Student: The target is the GrdX protein from Oceanospirillales: MNRNILIITNNPMVEAKLAAYNQQFCDNYEQVLLTVRDKIHGGAKLVTHPLSGSVKPGETPYRSVAIDDIEDDLDMQSLSMIESAIDRLYTMTRHGCRQYSQTVMDDFQLIDYNLLLTGLESVMSSKSCKA

The starting nanobody, numbered sequentially like the target, is: QVQLVESGGGLVQAGGSLRLSCAASRRLSSLKTMAWFRQAPGKEREFVAKILTIFGSTTYGDSVKGRFTISRDKGKNTVYLQMDSLKPEDTAVYYCAADEGYVVIGEAEEYDYWGQGTQVTVSS

In silico complex, binder last:
């Protein structure tokens, strides 16, 4: 089954390396999550998880989310997951943000890119050998 | 449960070299960040180096940059710390640390798993 994959991201590495996918580039982390929520209300479904508990600190400046950009009925699981991610973002940013060196920023970009790829590969591998 | 076992510590003269090893009880694909910390007597634990095991991306503390190299061997589930141009100030207990997630900042409290440490002593 083919999906209508749309990547919503603020990560320049994702923008550059995954140019073969349809993308919507956002200014910041918050706008990524709000854009995803708007798409879900329009009937889209999450393909990758909008929260990552595997990145420390959780105040990463980059987020990428892949959705199936369809106009189906509201998917309550997707809505629950994106609302949880938005709540976590606002809770975490309540105390301000650190300034990070370029090396740290590059690592955040690389990690976000790899997490997105891992999520995409999980979905795509169910159909064998299609690139 | 993850077990980390450090080895390779010992006594060495200033200017010398040592190579520390940290063998992990789990595959490095499941331990996405591995790091070295050190603690000298009367001092706080200090970040030395980390590696993002999947990518090989490395980060070093300012006091060791250019002298120490962290690396990994995925086949042996082992992370190494090559320590060159050793100084008496490098004398400390060196600890291996690991986390199942990505730890980008070098703060010790972000790591879930710790080894018991190996002593490195650099004589003048």
């Amino acid at each position: 089954m083919n999906r209508n994959i749309l990547i919503i991201t603020n990560n320049p590495m994702v923008e550059a390396k995954l140019a073969a996918y349809n993308q919507q580039f956002c200014d910041n982390y918050e706008q990524v999550l709000l854009t995803v929520r708007d798409k879900i209300h329009g009937g889209a479904k999450l393909v990758t998880h909008p929260l990552s508990g595997s990145v420390k600190p959780g105040e990463t400046p980059y987020r990428s989310v892949a959705i199936d950009d369809i106009e189906d009925d509201l998917d309550m699981q997707s809505l629950s997951m994106i609302e949880s991610a938005i709540d976590r973002l606002y809770t975490m940013t309540r105390h301000g943000c650190r300034q990070y060196s370029q090396t740290v920023m590059d690592d955040f970009q690389l990690i976000d890119y790899n997490l997105l790829l891992t999520g995409l590969e999980s979905v795509m591998s169910s159909k064998s050998c299609k690139a | 449960q993850v077990q980390l076992v450090e080895s390779g510590g010992g006594l060495v003269q200033a200017g010398g070299s040592l190579r520390l090893s940290c063998a992990a009880s789990r595959r490095l694909s499941s331990l996405k960040t591995m790091a070295w910390f050190r603690q000298a007597p009367g001092k706080e634990r200090e970040f030395v180096a980390k590696i993002l095991t999947i990518f090989g991306s490395t980060t070093y503390g300012d006091s060791v940059k250019g002298r120490f190299t962290i690396s990994r061997d995925k086949g042996k589930n082992t992370v190494y710390l090559q320590m060159d141009s050793l100084k008496p100030e490098d004398t400390a207990v060196y600890y291996c640390a690991a986390d199942e997630g990505y730890v980008v900042i070098g703060e010790a409290e972000e790591y879930d798993y710790w080894g018991q440490g190996t002593q490195v002593t650099v004589s003048s």

Tutor: Every structure and outcome here comes from prediction, and none from measurement.

Student: What do F55→L and S57→A in the binder's CDR2 do?

Tutor: Together they are predicted to be neutral, so the starting design remains the incumbent. Leucine lies against target L110, I111 and N114, as phenylalanine does. Alanine gives up serine's hydrogen bond to target D107, which suggests that bond is dispensable.

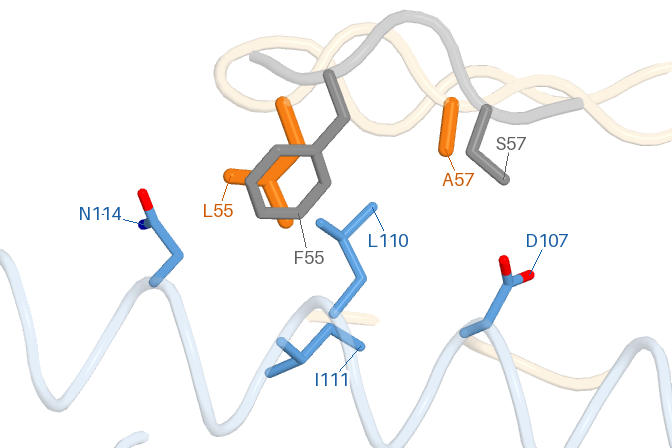
F55→L and S57→A near target D107, L110, I111 and N114, with old side chains gray, new ones orange and target residues blue. These views use one predicted model apiece and draw its polar contacts as dashes; some don't hold up in repeat predictions, and the text doesn't count them.

Student: How about L52→R, Y102→L and E107→V?

Tutor: That mutant ranks far worse, with no reliable placement on the target. In the incumbent, L52 rests on target D107 and I111, while Y102 covers target V55 and I111, and E107 makes no steady contact. Disturbing the hydrophobic cover may be the trouble, but no single replacement can be blamed.

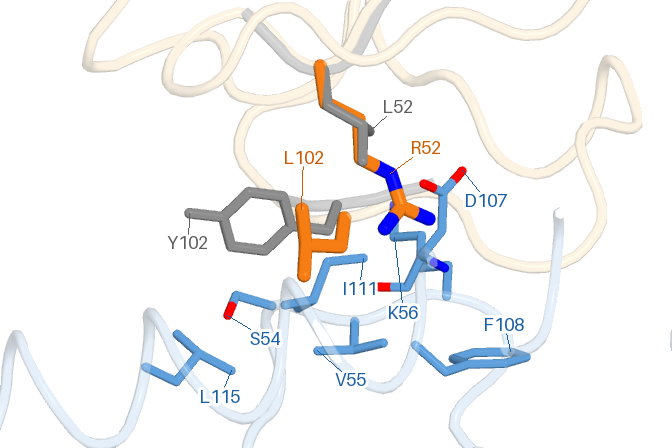
Y102→L and L52→R, laid onto the incumbent's pose near target V55, D107 and I111.

Student: And V103→Q in CDR3?

Tutor: It scores level with the incumbent and is not kept. Glutamine loses valine's contact with target K56, and binder D99 loses its salt bridge to that lysine. Neighboring binder residues gain packing on target S54 and D107, which may compensate.

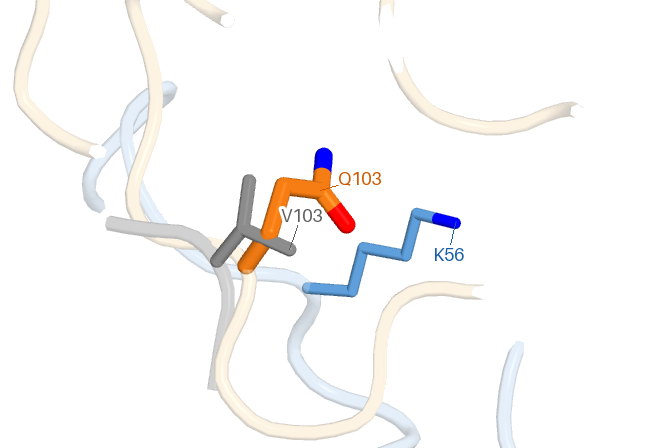
V103→Q beside target K56.

Student: What happens with S57→A and Y102→K?

Tutor: They are predicted to destabilize the complex severely, leaving no trustworthy pose. S57→A is tolerated in the earlier pair, so suspicion falls on the lysine. It puts a flexible, charged chain where a ring covers the nonpolar target residues V55 and I111.

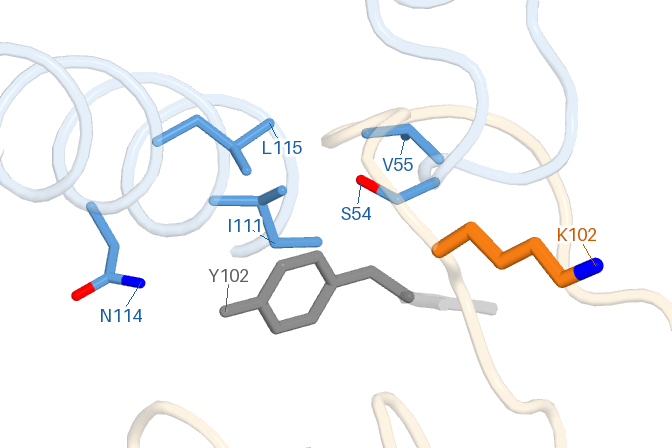
Y102→K, laid onto the incumbent's pose near target V55, I111 and N114.

Student: What about G101→A with Y102→F?

Tutor: The ranking hardly moves, and the incumbent stays. Alanine adds packing against target S54 and K56. Phenylalanine keeps the backbone hydrogen bonds to those residues and still meets target I111, but loses the V55 contact and the hydrogen bond to N114. The ring seems to matter more than its hydroxyl.

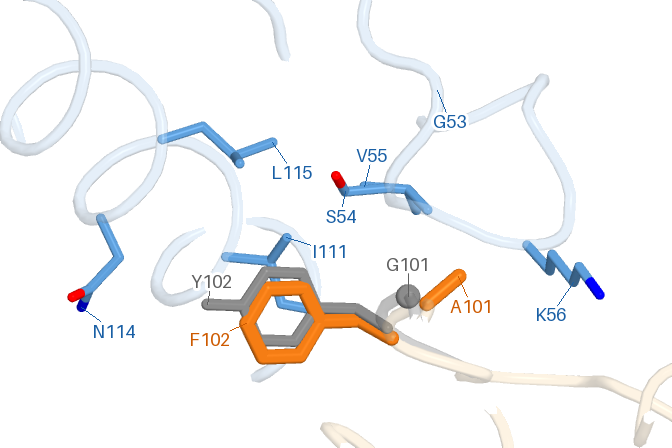
Y102→F and G101→A near target S54, K56, I111 and N114.

Student: How do L52→F and G101→S fare?

Tutor: This mutant scores above the incumbent and takes its place. Phenylalanine offers a broader surface to target D107 and I111, and serine nestles against target S54 and K56, where glycine only grazes S54. Hydrogen bonds from binder S57 and Y102 to target D107 and N114 disappear. This pair alone cannot show which replacement helps.

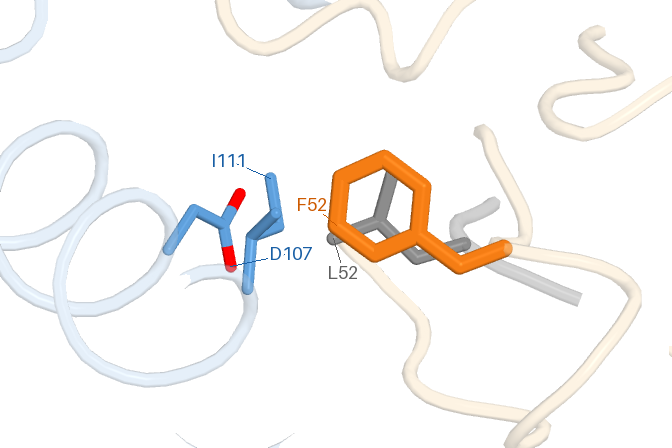
L52→F beside target D107 and I111.

Student: Suppose we combine F52→L, S101→E and Y111→F?

Tutor: The combination is predicted to impair binding. Leucine and glutamate touch the same target residues as their predecessors, and binder position 111 has no steady contact either way. The contacts leave the drop unexplained, though losing the ring at 52 is a candidate.

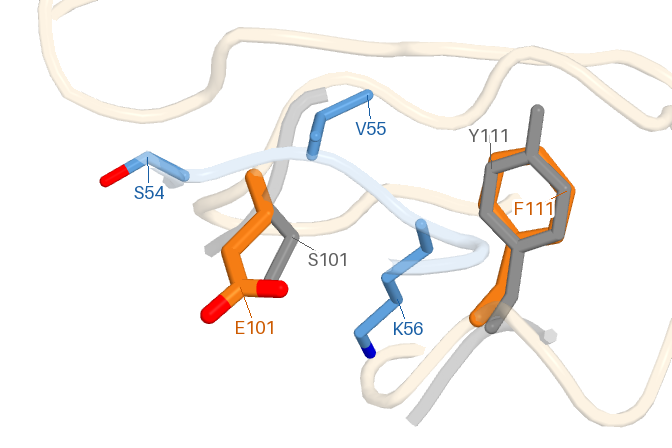
S101→E and Y111→F, with target S54, V55 and K56.

Student: What does F52→K do alone?

Tutor: It is predicted to be strongly deleterious, and the binder finds no convincing pose. A lysine near target D107 might promise a salt bridge, but the phenylalanine also covers target I111. That spot apparently needs nonpolar packing more than a complementary charge.

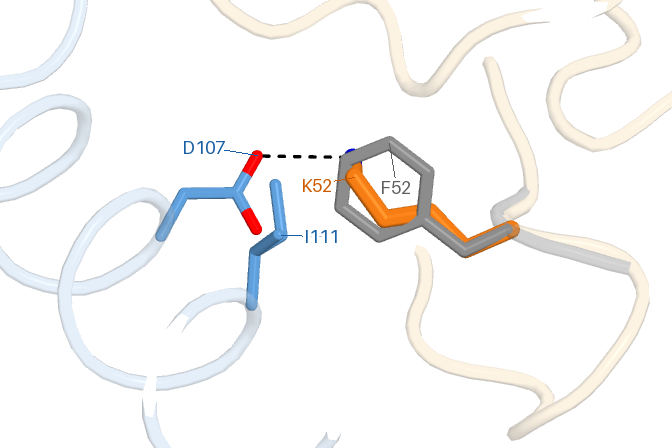
F52→K with target D107 and I111.

Student: And E110→Y in CDR3?

Tutor: It is predicted to stabilize the complex, and the mutant becomes the incumbent. Tyrosine preserves the backbone hydrogen bond and packing with target K56 and also reaches P57, a natural partner for an aromatic ring. Binder E107 gains a salt bridge to target R98, which may contribute too.

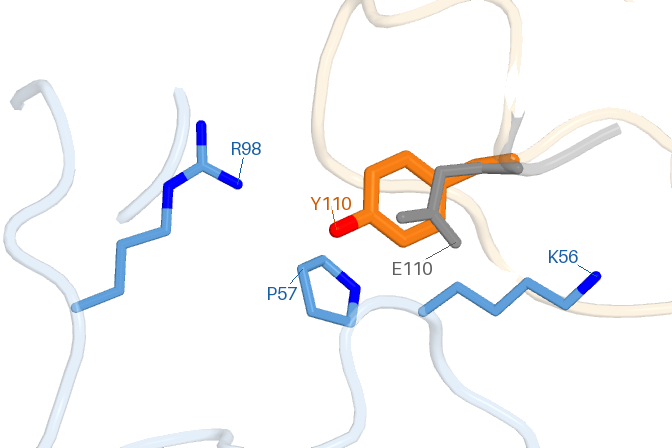
E110→Y near target K56, P57 and R98.

Student: What comes of F55→L, S101→E and I105→G?

Tutor: They score below the incumbent. Binder I105 sits against target P57, Y100 and V104, whereas glycine merely brushes the last of these, and the salt bridge to target R98 goes too. Contacts at binder 55 and 101 change less, so the missing isoleucine is a plausible cause.

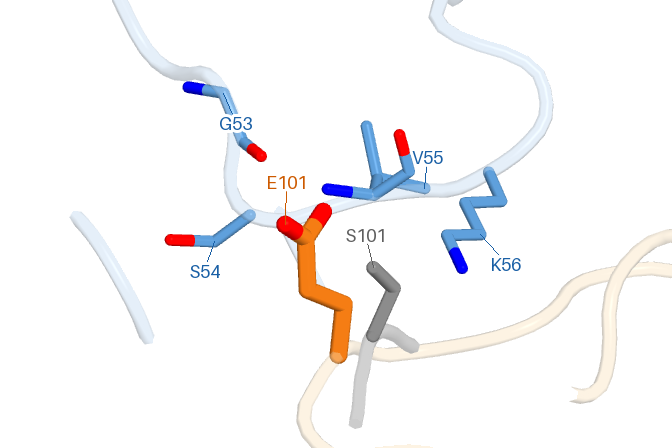
S101→E beside target G53, S54, V55 and K56.

Student: What if the only replacement is F52→L?

Tutor: The mutant ranks worse. Leucine still touches target D107 and I111, and binder S57 even regains its hydrogen bond to D107. This isolates a preference for phenylalanine, presumably because its ring covers that surface more fully.

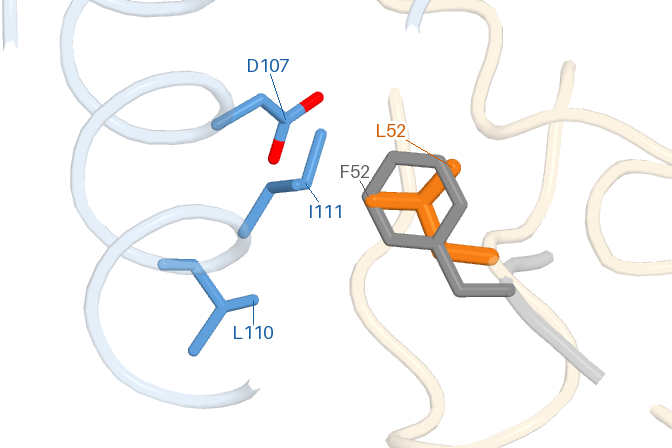
F52→L near target D107, L110 and I111.

Student: And F55→L by itself?

Tutor: That is predicted to be neutral, so F55 stays. Leucine trades target I111 for L110 while keeping contact with N114. Either hydrophobic side chain seems adequate on this part of the helix.

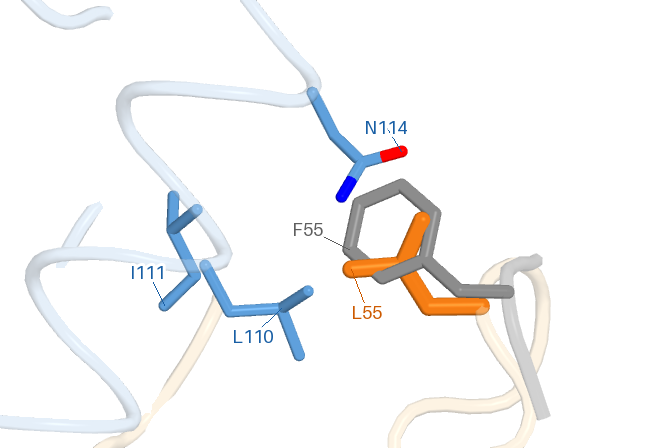
F55→L beside target L110, I111 and N114.

Student: How about F55→L with I105→Y and G106→M?

Tutor: This set is predicted to be deleterious. Tyrosine keeps isoleucine's partners and adds target R98, while methionine only skims target T103, so the contacts offer no clear reason. Since F55→L is neutral alone, the added bulk in CDR3 may fit poorly.

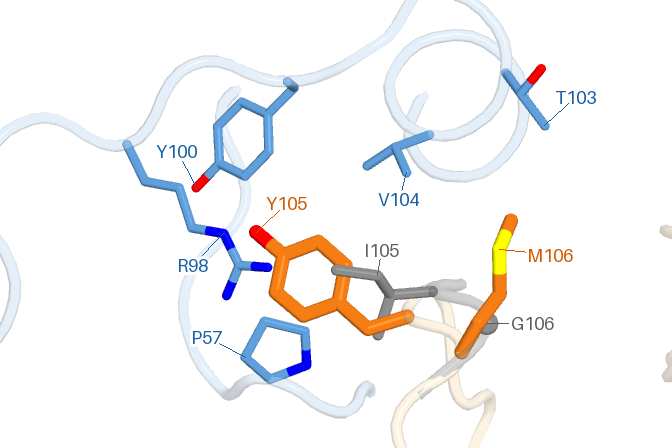
I105→Y and G106→M near target P57, R98, Y100, T103 and V104.

Student: What about F52→E, Y102→W and Y110→F?

Tutor: The mutant scores far below the incumbent. Glutamate brings a negative charge close to target D107, and repulsion is the likeliest explanation. The new rings at 102 and 110 retain the old contacts, although binder I105 loses its hold on target P57 and Y100.

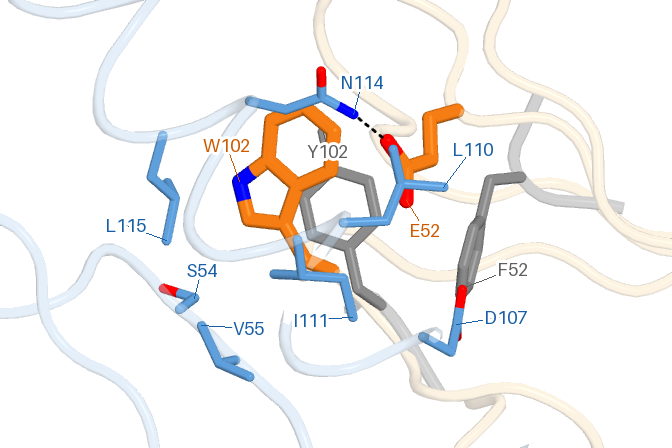
Y102→W and F52→E near target V55, D107, I111, N114 and L115.

Student: What follows from F55→L, V104→P and G106→P?

Tutor: They are predicted to improve binding, and all three carry forward. At binder 104, proline has no amide hydrogen and loses valine's backbone bond to target K56, but it gains target V55 and I111 while keeping D107 and F108. Binder P106 scarcely reaches the target. With F55→L neutral alone, the prolines probably help through packing or loop stiffening, though their shares cannot be separated.

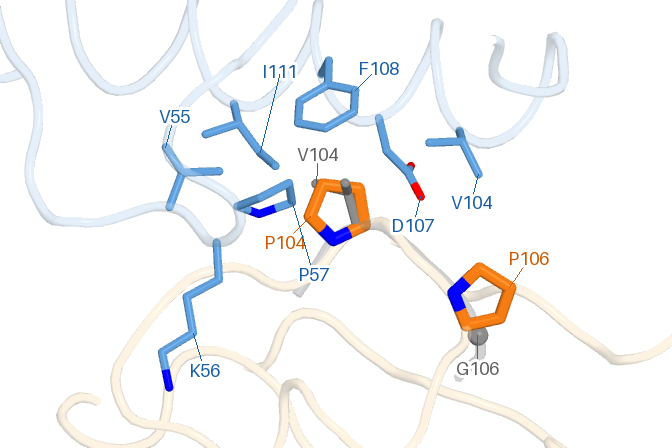
Binder V104→P and G106→P near target V55, K56, V104, F108 and I111.

Student: And K32→Q in CDR1, with S101→D and P104→M?

Tutor: These are predicted to destabilize the complex. Glutamine loses lysine's contact with target S54, while aspartate keeps serine's partners. Methionine matches proline's contacts and restores the backbone bond to target K56, yet that is not enough. The lost contact, the new charge or a looser loop could each be responsible.

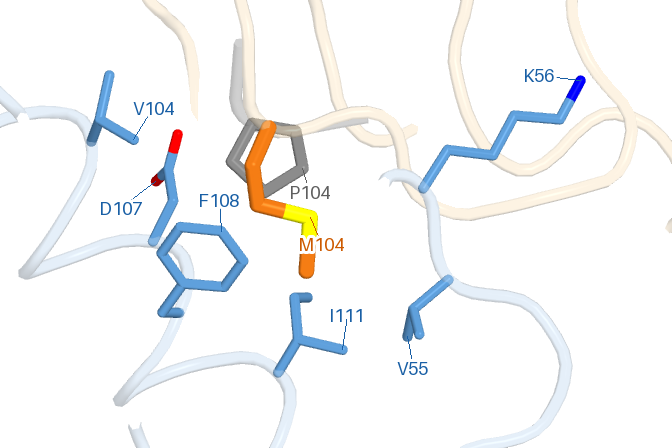
P104→M near target V55, K56, D107, F108 and I111.

Student: What do V103→H and P104→L do?

Tutor: They rank far worse, and no dependable pose emerges. Binder V103 hardly meets the target in the incumbent, whereas P104 sits among target V55, D107, F108 and I111. Leucine may fit that site badly, or the pair may reshape the loop.

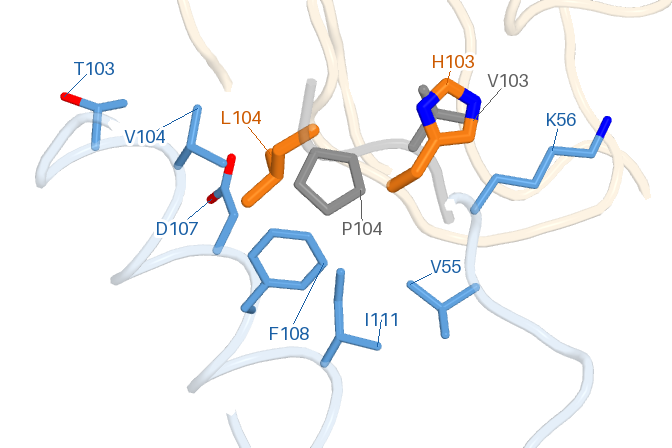
P104→L and V103→H, laid onto the incumbent's pose near target V55, K56, F108 and I111.

Student: How do F52→I and Y102→H compare?

Tutor: They score below the incumbent. Isoleucine touches the same target residues as phenylalanine but, like leucine, lacks the ring. Histidine keeps the backbone pairing and adds a hydrogen bond to target S54, yet loses packing on S54 and V55. Reduced nonpolar coverage at either position could explain it.

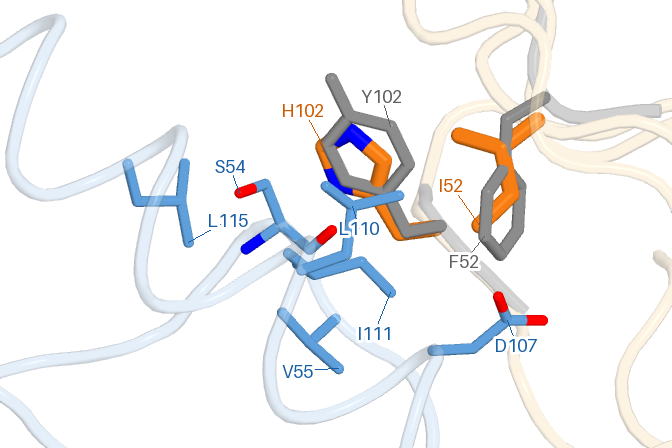
Y102→H and F52→I near target S54, V55, D107 and I111.

Student: Which design is best overall?

Tutor: The one carrying L52→F, F55→L, G101→S, V104→P, G106→P and E110→Y, which ranks far better than the start and has a confidently predicted interface: QVQLVESGGGLVQAGGSLRLSCAASRRLSSLKTMAWFRQAPGKEREFVAKIFTILGSTTYGDSVKGRFTISRDKGKNTVYLQMDSLKPEDTAVYYCAADESYVPIPEAEYYDYWGQGTQVTVSS

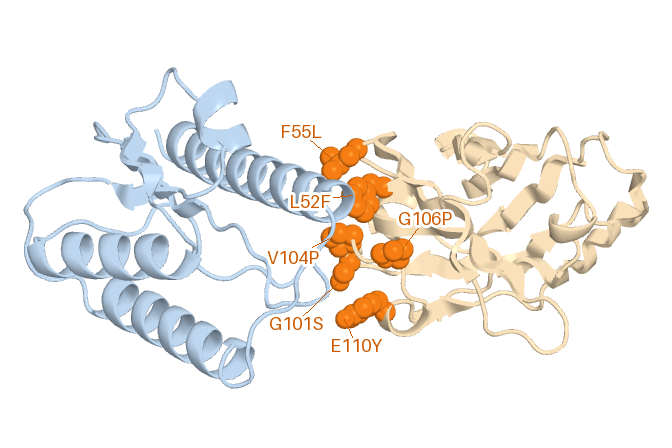
The final complex, with the target pale blue, the binder pale orange and side chains that differ from the start as orange spheres.

Student: So what does this target want from a binder?

Tutor: The predictions favor nonpolar cover around target V55, F108 and I111. That means phenylalanine at binder 52, tyrosine or perhaps phenylalanine at 102 with its backbone paired to target S54 and K56, and proline at 104 together with proline at 106. They also favor binder Y110 and I105 against target P57, a small residue at 101, and either leucine or phenylalanine at 55.

Modelled salt bridges surround this core: binder K50 with target D107, binder D99 and D112 with target K56, and binder E107 with target R98. Their individual worth is untested.

Above all, the predictions argue against charge at binder 52. On the less direct evidence of combined replacements, they also discourage a nonaromatic residue at 102, an acid at 101, larger side chains at 104, and glycine or tyrosine at 105.